A histidine wedged between a cysteine and a phenylalanine marks the binding site on the target, a Rieske (2Fe-2S) protein from an Actinomycetota bacterium. The site consists mostly of loops, and a helical minibinder of 90 residues was mutated against it. Every statement about binding here was inferred from predicted structures, and nothing was measured.

Target sequence: MPTHRVPGFTAPAPGDLTTVDVAGRKLAVTVEDGQAYAFDDACTHMRCSLSGGEVEDGAVICPCHFAAFDLATGAVRSGPAEEPLRCYRAQLADGTLVLEVPE

Starting binder: GEFSEEELEEIFEEIEKEFAEENRDWILSLDEKDEDDEIEAAMRFTKFLMKKGPERIGDSKEFRDVIIKINQELFGGGNTIEIMKEELRQ

Folding the sequences together gives this model.
Amino acid sequence: MPTHRVPGFTAPAPGDLTTVDVAGRKLAVTVEDGQAYAFDDACTHMRCSLSGGEVEDGAVICPCHFAAFDLATGAVRSGPAEEPLRCYRAQLADGTLVLEVPE
Amino acid sequence: GEFSEEELEEIFEEIEKEFAEENRDWILSLDEKDEDDEIEAAMRFTKFLMKKGPERIGDSKEFRDVIIKINQELFGGGNTIEIMKEELRQ
């Protein structure tokens, strides 16, 4: 699994998300309780940008129609989305975001 | 609760009309068959809704849940631009 480093990464405020472009993929990233979470930025419902939404109760909530996905697993918690998010292993170390993104 | 479901639907419709009118020129410039235009319209409307809704009826979990359900029922099929343009044709 290729490892990608994003130096100078500024963590979003709790409950917020940001994006990174890695290996030709646009990923959304959030930090909750010191743990980084990364997943595809496109909601599986209609490709709305999840980084424009918010994180609440361990779920990311899509800004278009409020589809909700488990932050750790990507499982759908509530529709209208029916397919899970793809999640990527993420670590935050002293201002560097470290991601494992498959080819 | 404080408002019936019918009252909340009427308030939702009022907020929808307000959004359409405040953004008339922008909405009329959009292509209802363009996926990216539809995504942007849906996102902007939902942000507007969650700003204006609490101003009308207070900010409670019950209100949020009903308004979210109405939004999903009406716009979850990706028809935001179409509905907004029809609204503007009055």

On the binder's second helix, Glu35 formed a salt bridge with target Arg47, while Ile39, Ala42, Met43 and Met50 rested against target Cys48, Cys64, Pro63 and Phe66, respectively. Binder Thr46 hydrogen-bonded to the target backbone. The third helix and the following loop supplied Arg64, Ile68, Gln72, Phe75 and Gly76. Each design was made from, and compared with, the best sequence so far, called the template.

The first design, Phe75→Asn/Gly76→Asn, was predicted to weaken binding greatly. The backbones of the two original residues had hydrogen-bonded to target His65 and His45, respectively, and the mutant could not be placed reliably on the target. Asparagine can make the same backbone bonds, so those contacts alone did not explain the loss.

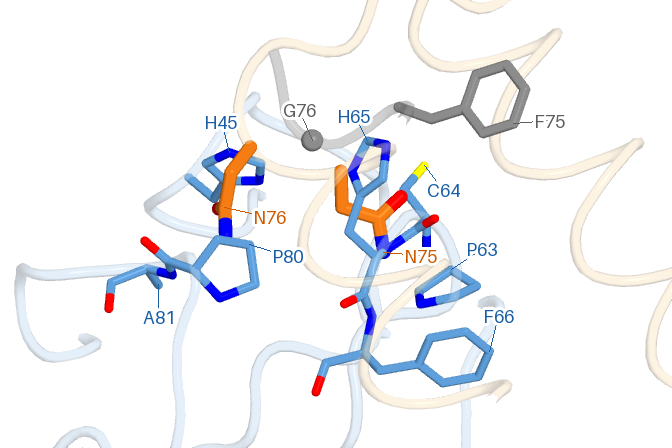
Phe75→Asn/Gly76→Asn laid onto the template's pose near target His45 and His65, with old side chains gray, new ones orange and target residues blue. Dashes in these pictures mark polar contacts in a single prediction; the text counts only contacts that most of the models share.

Gly76→Tyr alone came out far behind in the prediction. Glycine's backbone bond to target His45 gave way to an uncertain binding mode, suggesting that the loop, in this template, accommodated a large side chain poorly.

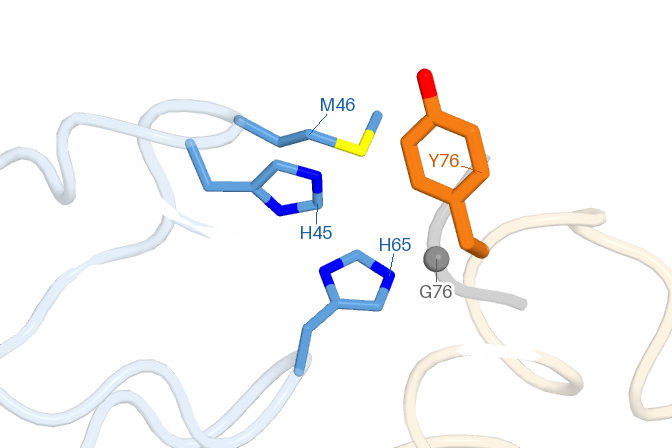
Gly76→Tyr beside target His45, Met46 and His65.

Glu35→Phe/Arg64→Gly/Gln72→Leu was predicted to weaken binding sharply. It removed salt bridges to target Arg47 and Glu56, along with the amide that bonded to the backbone of target His65 and Gly79. None of the new side chains could replace these polar links, and no dependable complex emerged.

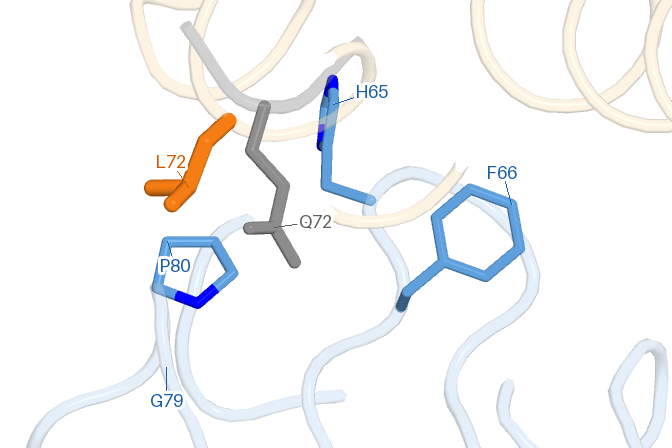
Gln72→Leu laid onto the template's pose among target His65, Phe66, Gly79 and Pro80.

With Arg64→Tyr, the design fell far behind in the prediction. Arginine had paired with target Glu56, and the neutral tyrosine variant found no convincing position. The charge pair may have helped to orient the starting binder.

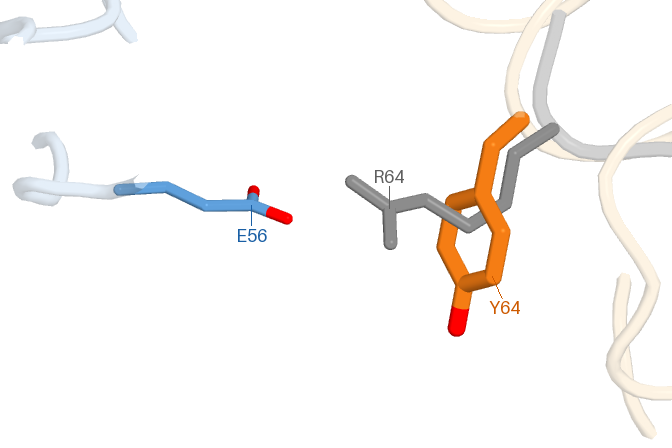
Arg64→Tyr overlaid on the template's pose, with target Glu56.

Thr46→Val/Arg64→Asn was also predicted to weaken binding severely. Threonine had bonded to the backbone of target Cys64 and leaned on Phe66; valine has a similar shape but no hydroxyl. The bridge to target Glu56 was removed too, so the unsettled docking could not be assigned to either mutation.

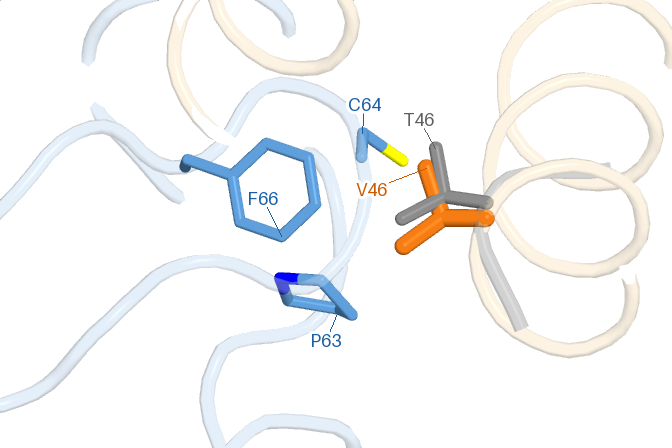
Thr46→Val overlaid on the template's pose near target Pro63, Cys64 and Phe66.

The prediction put Glu35→Ala/Thr46→Ile/Arg64→Leu far behind. Hydrocarbon replaced the groups that had engaged target Arg47, Cys64 and Glu56, and the binder's placement again became doubtful. The starting sequence remained the template.

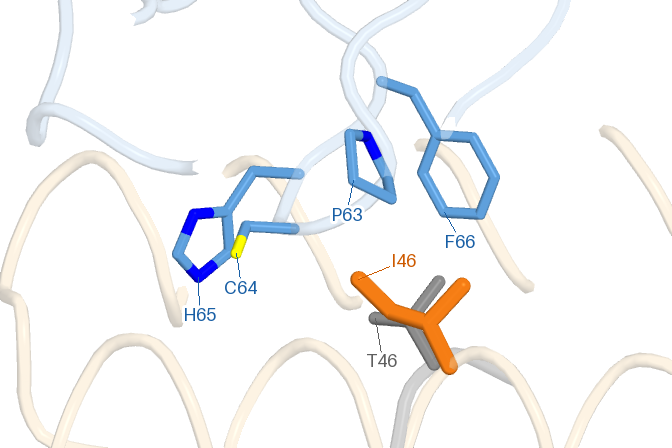
Thr46→Ile laid onto the template's pose beside target Pro63, Cys64, His65 and Phe66.

Asn71→Leu, in the third helix, was predicted to strengthen binding greatly. Asparagine had only grazed target Cys64, His65 and Phe66, whereas leucine packed against His65 and Phe66. An amide is costly to bury without hydrogen-bond partners, and a nonpolar side chain of similar size probably suited these two aromatic neighbours better. This design became the template.

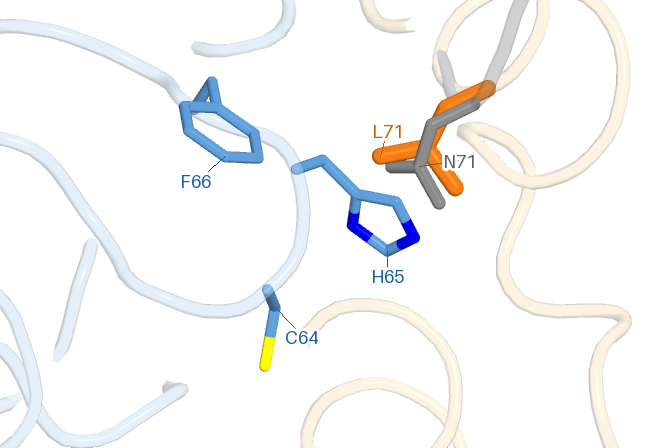
Asn71→Leu with target Cys64, His65 and Phe66.

Leu71→Asn/Ile83→Val came out far behind in the prediction. The restored asparagine merely brushed target Cys64 and His65, and binder Thr46 lost its packing against Cys64. Position 83, in the fourth helix, made no consistent target contact in either form. Together with the preceding design, this pointed to the loss of leucine as the likely cause.

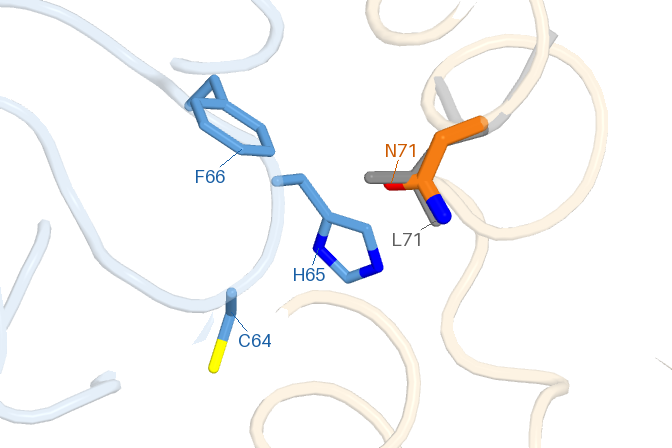
Leu71→Asn with target Cys64, His65 and Phe66.

Glu35→His/Leu74→Arg/Thr80→Asp came out ahead in the prediction. At position 35, the salt bridge to target Arg47 was exchanged for packing against target Met46 and a hydrogen bond to its backbone. Asp80 brought the fourth helix into the interface by bonding to target His65, while position 74 still had no lasting contact. The new bonds apparently outweighed lost packing between binder Thr46 and target Cys64, and between binder Leu71 and target Phe66. All three mutations were carried forward.

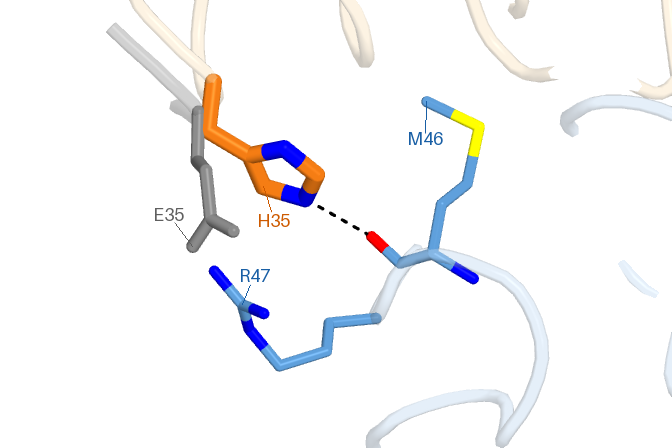
Glu35→His beside target Met46 and Arg47.

Ala42→Gly/Gln72→Ser/Gly78→Asn was predicted to weaken binding greatly. Ala42 had sat against target Cys64 and His65, Gln72 had bonded to the backbone of target His65, Phe66 and Gly79, and Gly78 had scarcely met the target. Glycine removes packing and can loosen a helix, and serine lacks glutamine's reach. Either might have contributed to the poorly defined complex.

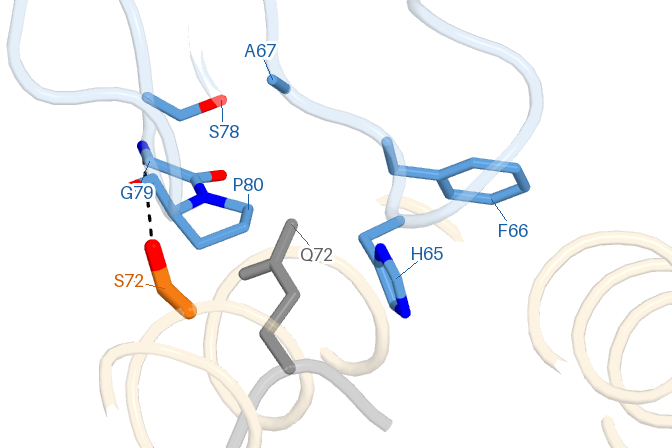
Gln72→Ser among target His65, Phe66, Gly79 and Pro80.

Ala42→Asn/Met43→Val/Gln72→Val likewise finished far behind in the prediction, with no trustworthy docking. Asparagine may have crowded alanine's place against target Cys64 and His65. Valine is shorter than the methionine that had covered target Pro63 and Cys64, and it cannot make glutamine's hydrogen bonds. The three effects could not be separated.

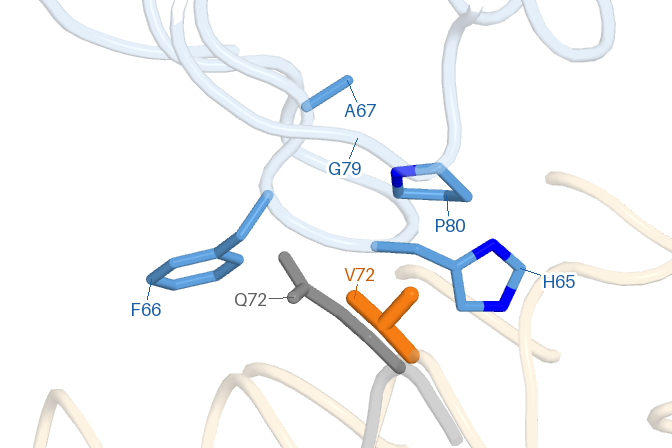
Gln72→Val laid onto the template's pose near target His65, Phe66, Gly79 and Pro80.

Asp80→Asn was predicted to weaken binding. The hydrogen bond to target His65 survived, although binder Met43 lost its packing against target Cys64. Since the two side chains are nearly the same shape, the result suggested that a charged carboxylate was a better partner for this histidine than a neutral amide.

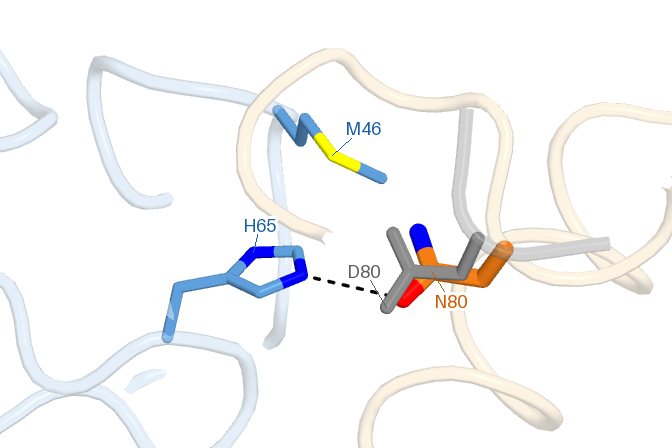
Asp80→Asn beside target Met46 and His65.

His35→Glu/Met50→Arg/Ile81→Ala came out behind in the prediction. Glu35 recovered the salt bridge to target Arg47 but gave up histidine's contacts with Met46. Arg50 still lay against target Phe66 and added a bridge to Glu54, binder Leu71 regained its packing on Phe66, and position 81 stayed out of steady contact. Added salt bridges thus did not guarantee a gain, perhaps because water competes well for exposed charges.

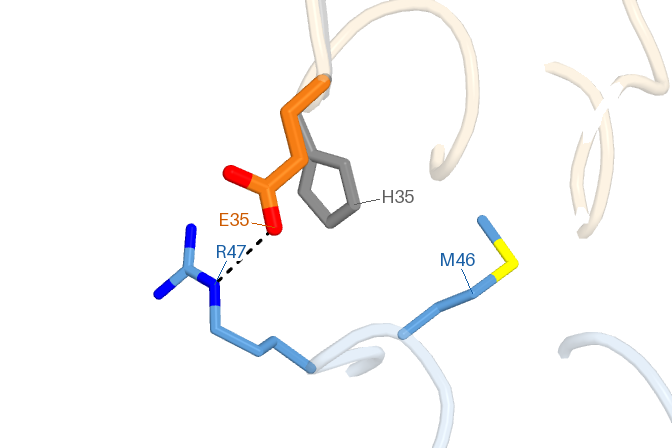
His35→Glu beside target Met46 and Arg47.

Weaker binding was predicted for Gln72→Ile/Phe75→His. Histidine preserved the backbone bond from position 75 to target His65. Isoleucine packed against target Gly79 and Pro80 but made none of glutamine's bonds to the target backbone, a plausible source of the loss, though neither mutation was tried alone.

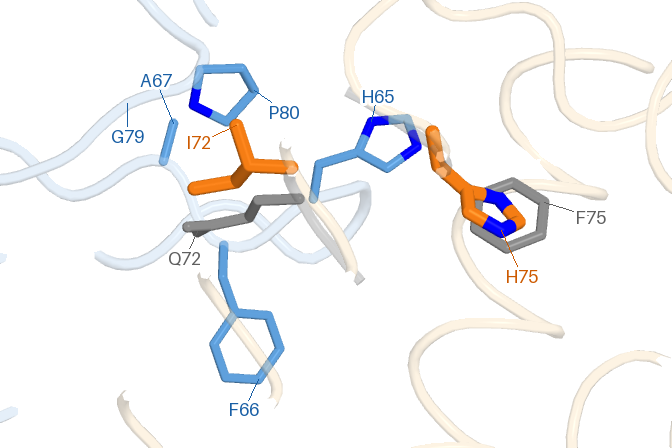
Gln72→Ile/Phe75→His with target His65, Phe66, Gly79 and Pro80.

Met43→Glu/Gly76→Tyr was predicted to strengthen binding and became the template. Tyr76 kept the backbone bond to target His45, packed against Pro80 and Glu82, and hydrogen-bonded to Glu82. Glu43 retained methionine's contact with target Cys64 but not Pro63, and binder Phe75 now packed against target His65 in place of its backbone bond. Tyrosine offers both a flat ring and a hydroxyl, a reasonable match for a proline near a glutamate. The same mutation had fared very badly in the starting binder, so its effect probably depended on Glu43, on the mutations adopted in between, or on both.

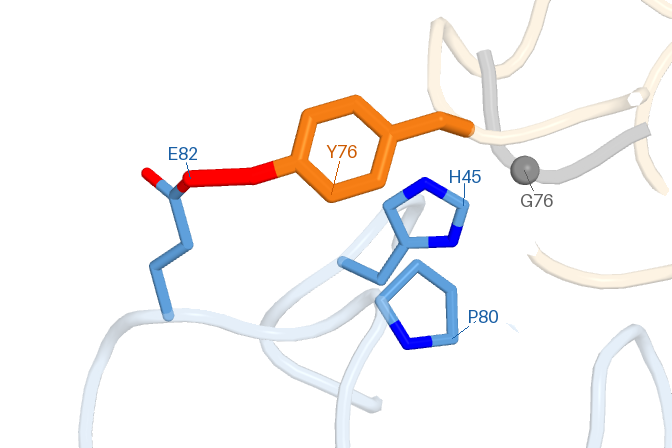
Gly76→Tyr with target His45, Pro80 and Glu82.

Thr46→Ile, on its own, dropped far behind in the prediction. Without the threonine that bonded to the backbone of target Cys64 and touched Phe66, the binder had no secure placement. Both valine and isoleucine lack the hydroxyl, making its loss a likely reason, although isoleucine's extra bulk may also have mattered.

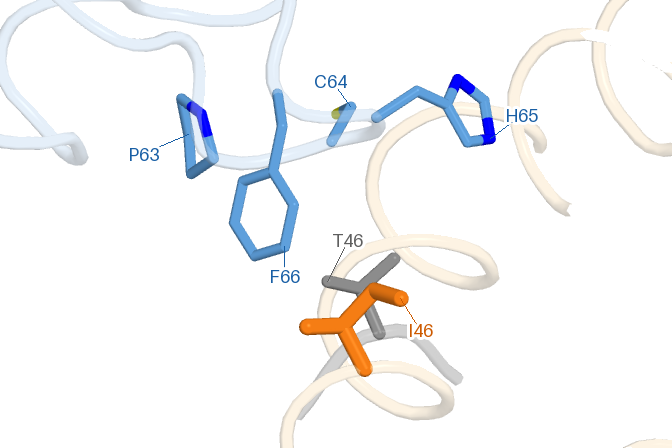
Thr46→Ile overlaid on the template's pose near target Pro63, Cys64, His65 and Phe66.

Much weaker binding was predicted for His35→Ser/Glu38→Gln/Phe75→Ile. Serine lost histidine's hold on target Met46, which position 38 only skimmed before and after. Isoleucine still packed against target His65, but binder Gln72 lost its bond to the Phe66 backbone and binder Tyr76 its packing on Pro80. The mutations appeared to have loosened both sides of the interface.

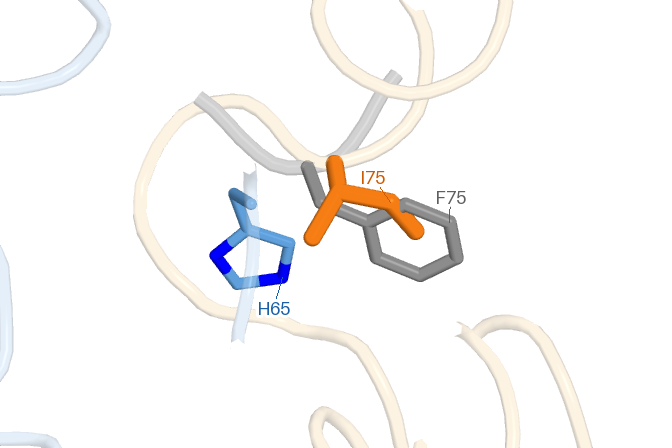
Phe75→Ile beside target His65.

Ile39→Met/Glu86→Asp came out behind in the prediction. Methionine kept the contact with target Cys48 and also reached Cys64, while binder His35 gained a bond to the backbone of target Arg47 and stopped packing against Met46. Neither residue at position 86 engaged the target consistently. These mixed changes did not clearly explain the result.

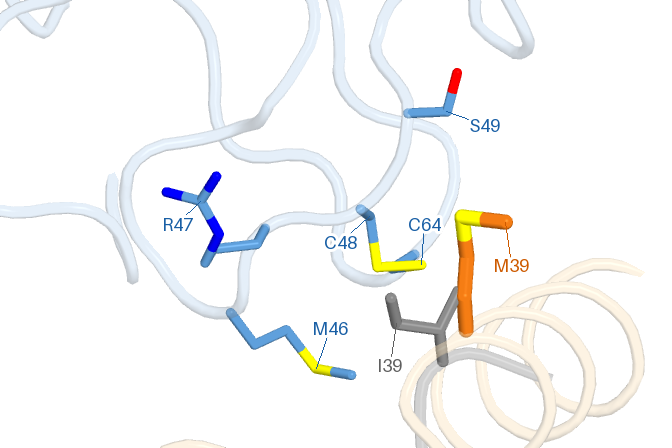
Ile39→Met among target Met46, Arg47, Cys48 and Cys64.

The best design overall carried Glu35→His/Met43→Glu/Asn71→Leu/Leu74→Arg/Gly76→Tyr/Thr80→Asp. It came out far ahead of the starting binder in the prediction, with a confidently modelled interface.

Final binder: GEFSEEELEEIFEEIEKEFAEENRDWILSLDEKDHDDEIEAAERFTKFLMKKGPERIGDSKEFRDVIIKILQERFYGGNDIEIMKEELRQ

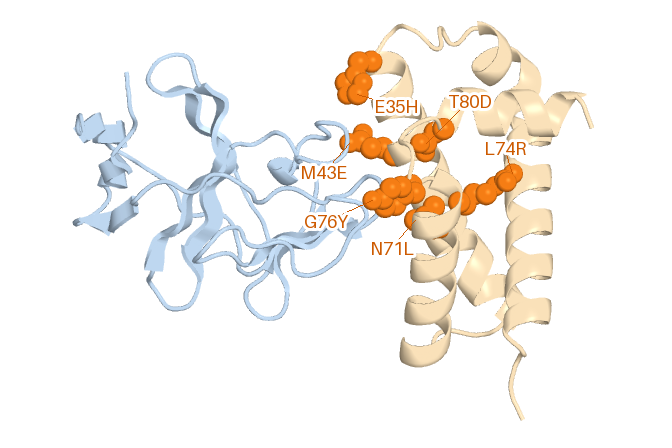
The whole final complex, with the target pale blue, the binder pale orange and side chains that differ from the start as orange spheres.

The predictions favored a binder that surrounded target Cys64, His65 and Phe66 with nonpolar packing and well-placed hydrogen bonds. The packing came from a small Ala42 and from Met50, Ile68, Leu71 and Phe75, with Glu43 also against target Cys64 and Ile39 against Cys48. Single mutations gave the clearest support to leucine at binder position 71, threonine at 46 for the Cys64 backbone, and a carboxylate at 80 for His65. Combined mutations suggested glutamine at 72 for the target backbone, histidine at 35 for target Met46 and, in the improved background, tyrosine at 76 for target Pro80 and Glu82.

The predictions disfavored nonpolar replacements for binder Thr46 or Gln72, an amide at 71 or 80, and designs that gave up the contact with target Met46, even when they gained salt bridges. Every design that replaced binder Arg64 also fell far behind, so the predictions favored keeping it, although its bridge to target Glu56 was not among the final contacts.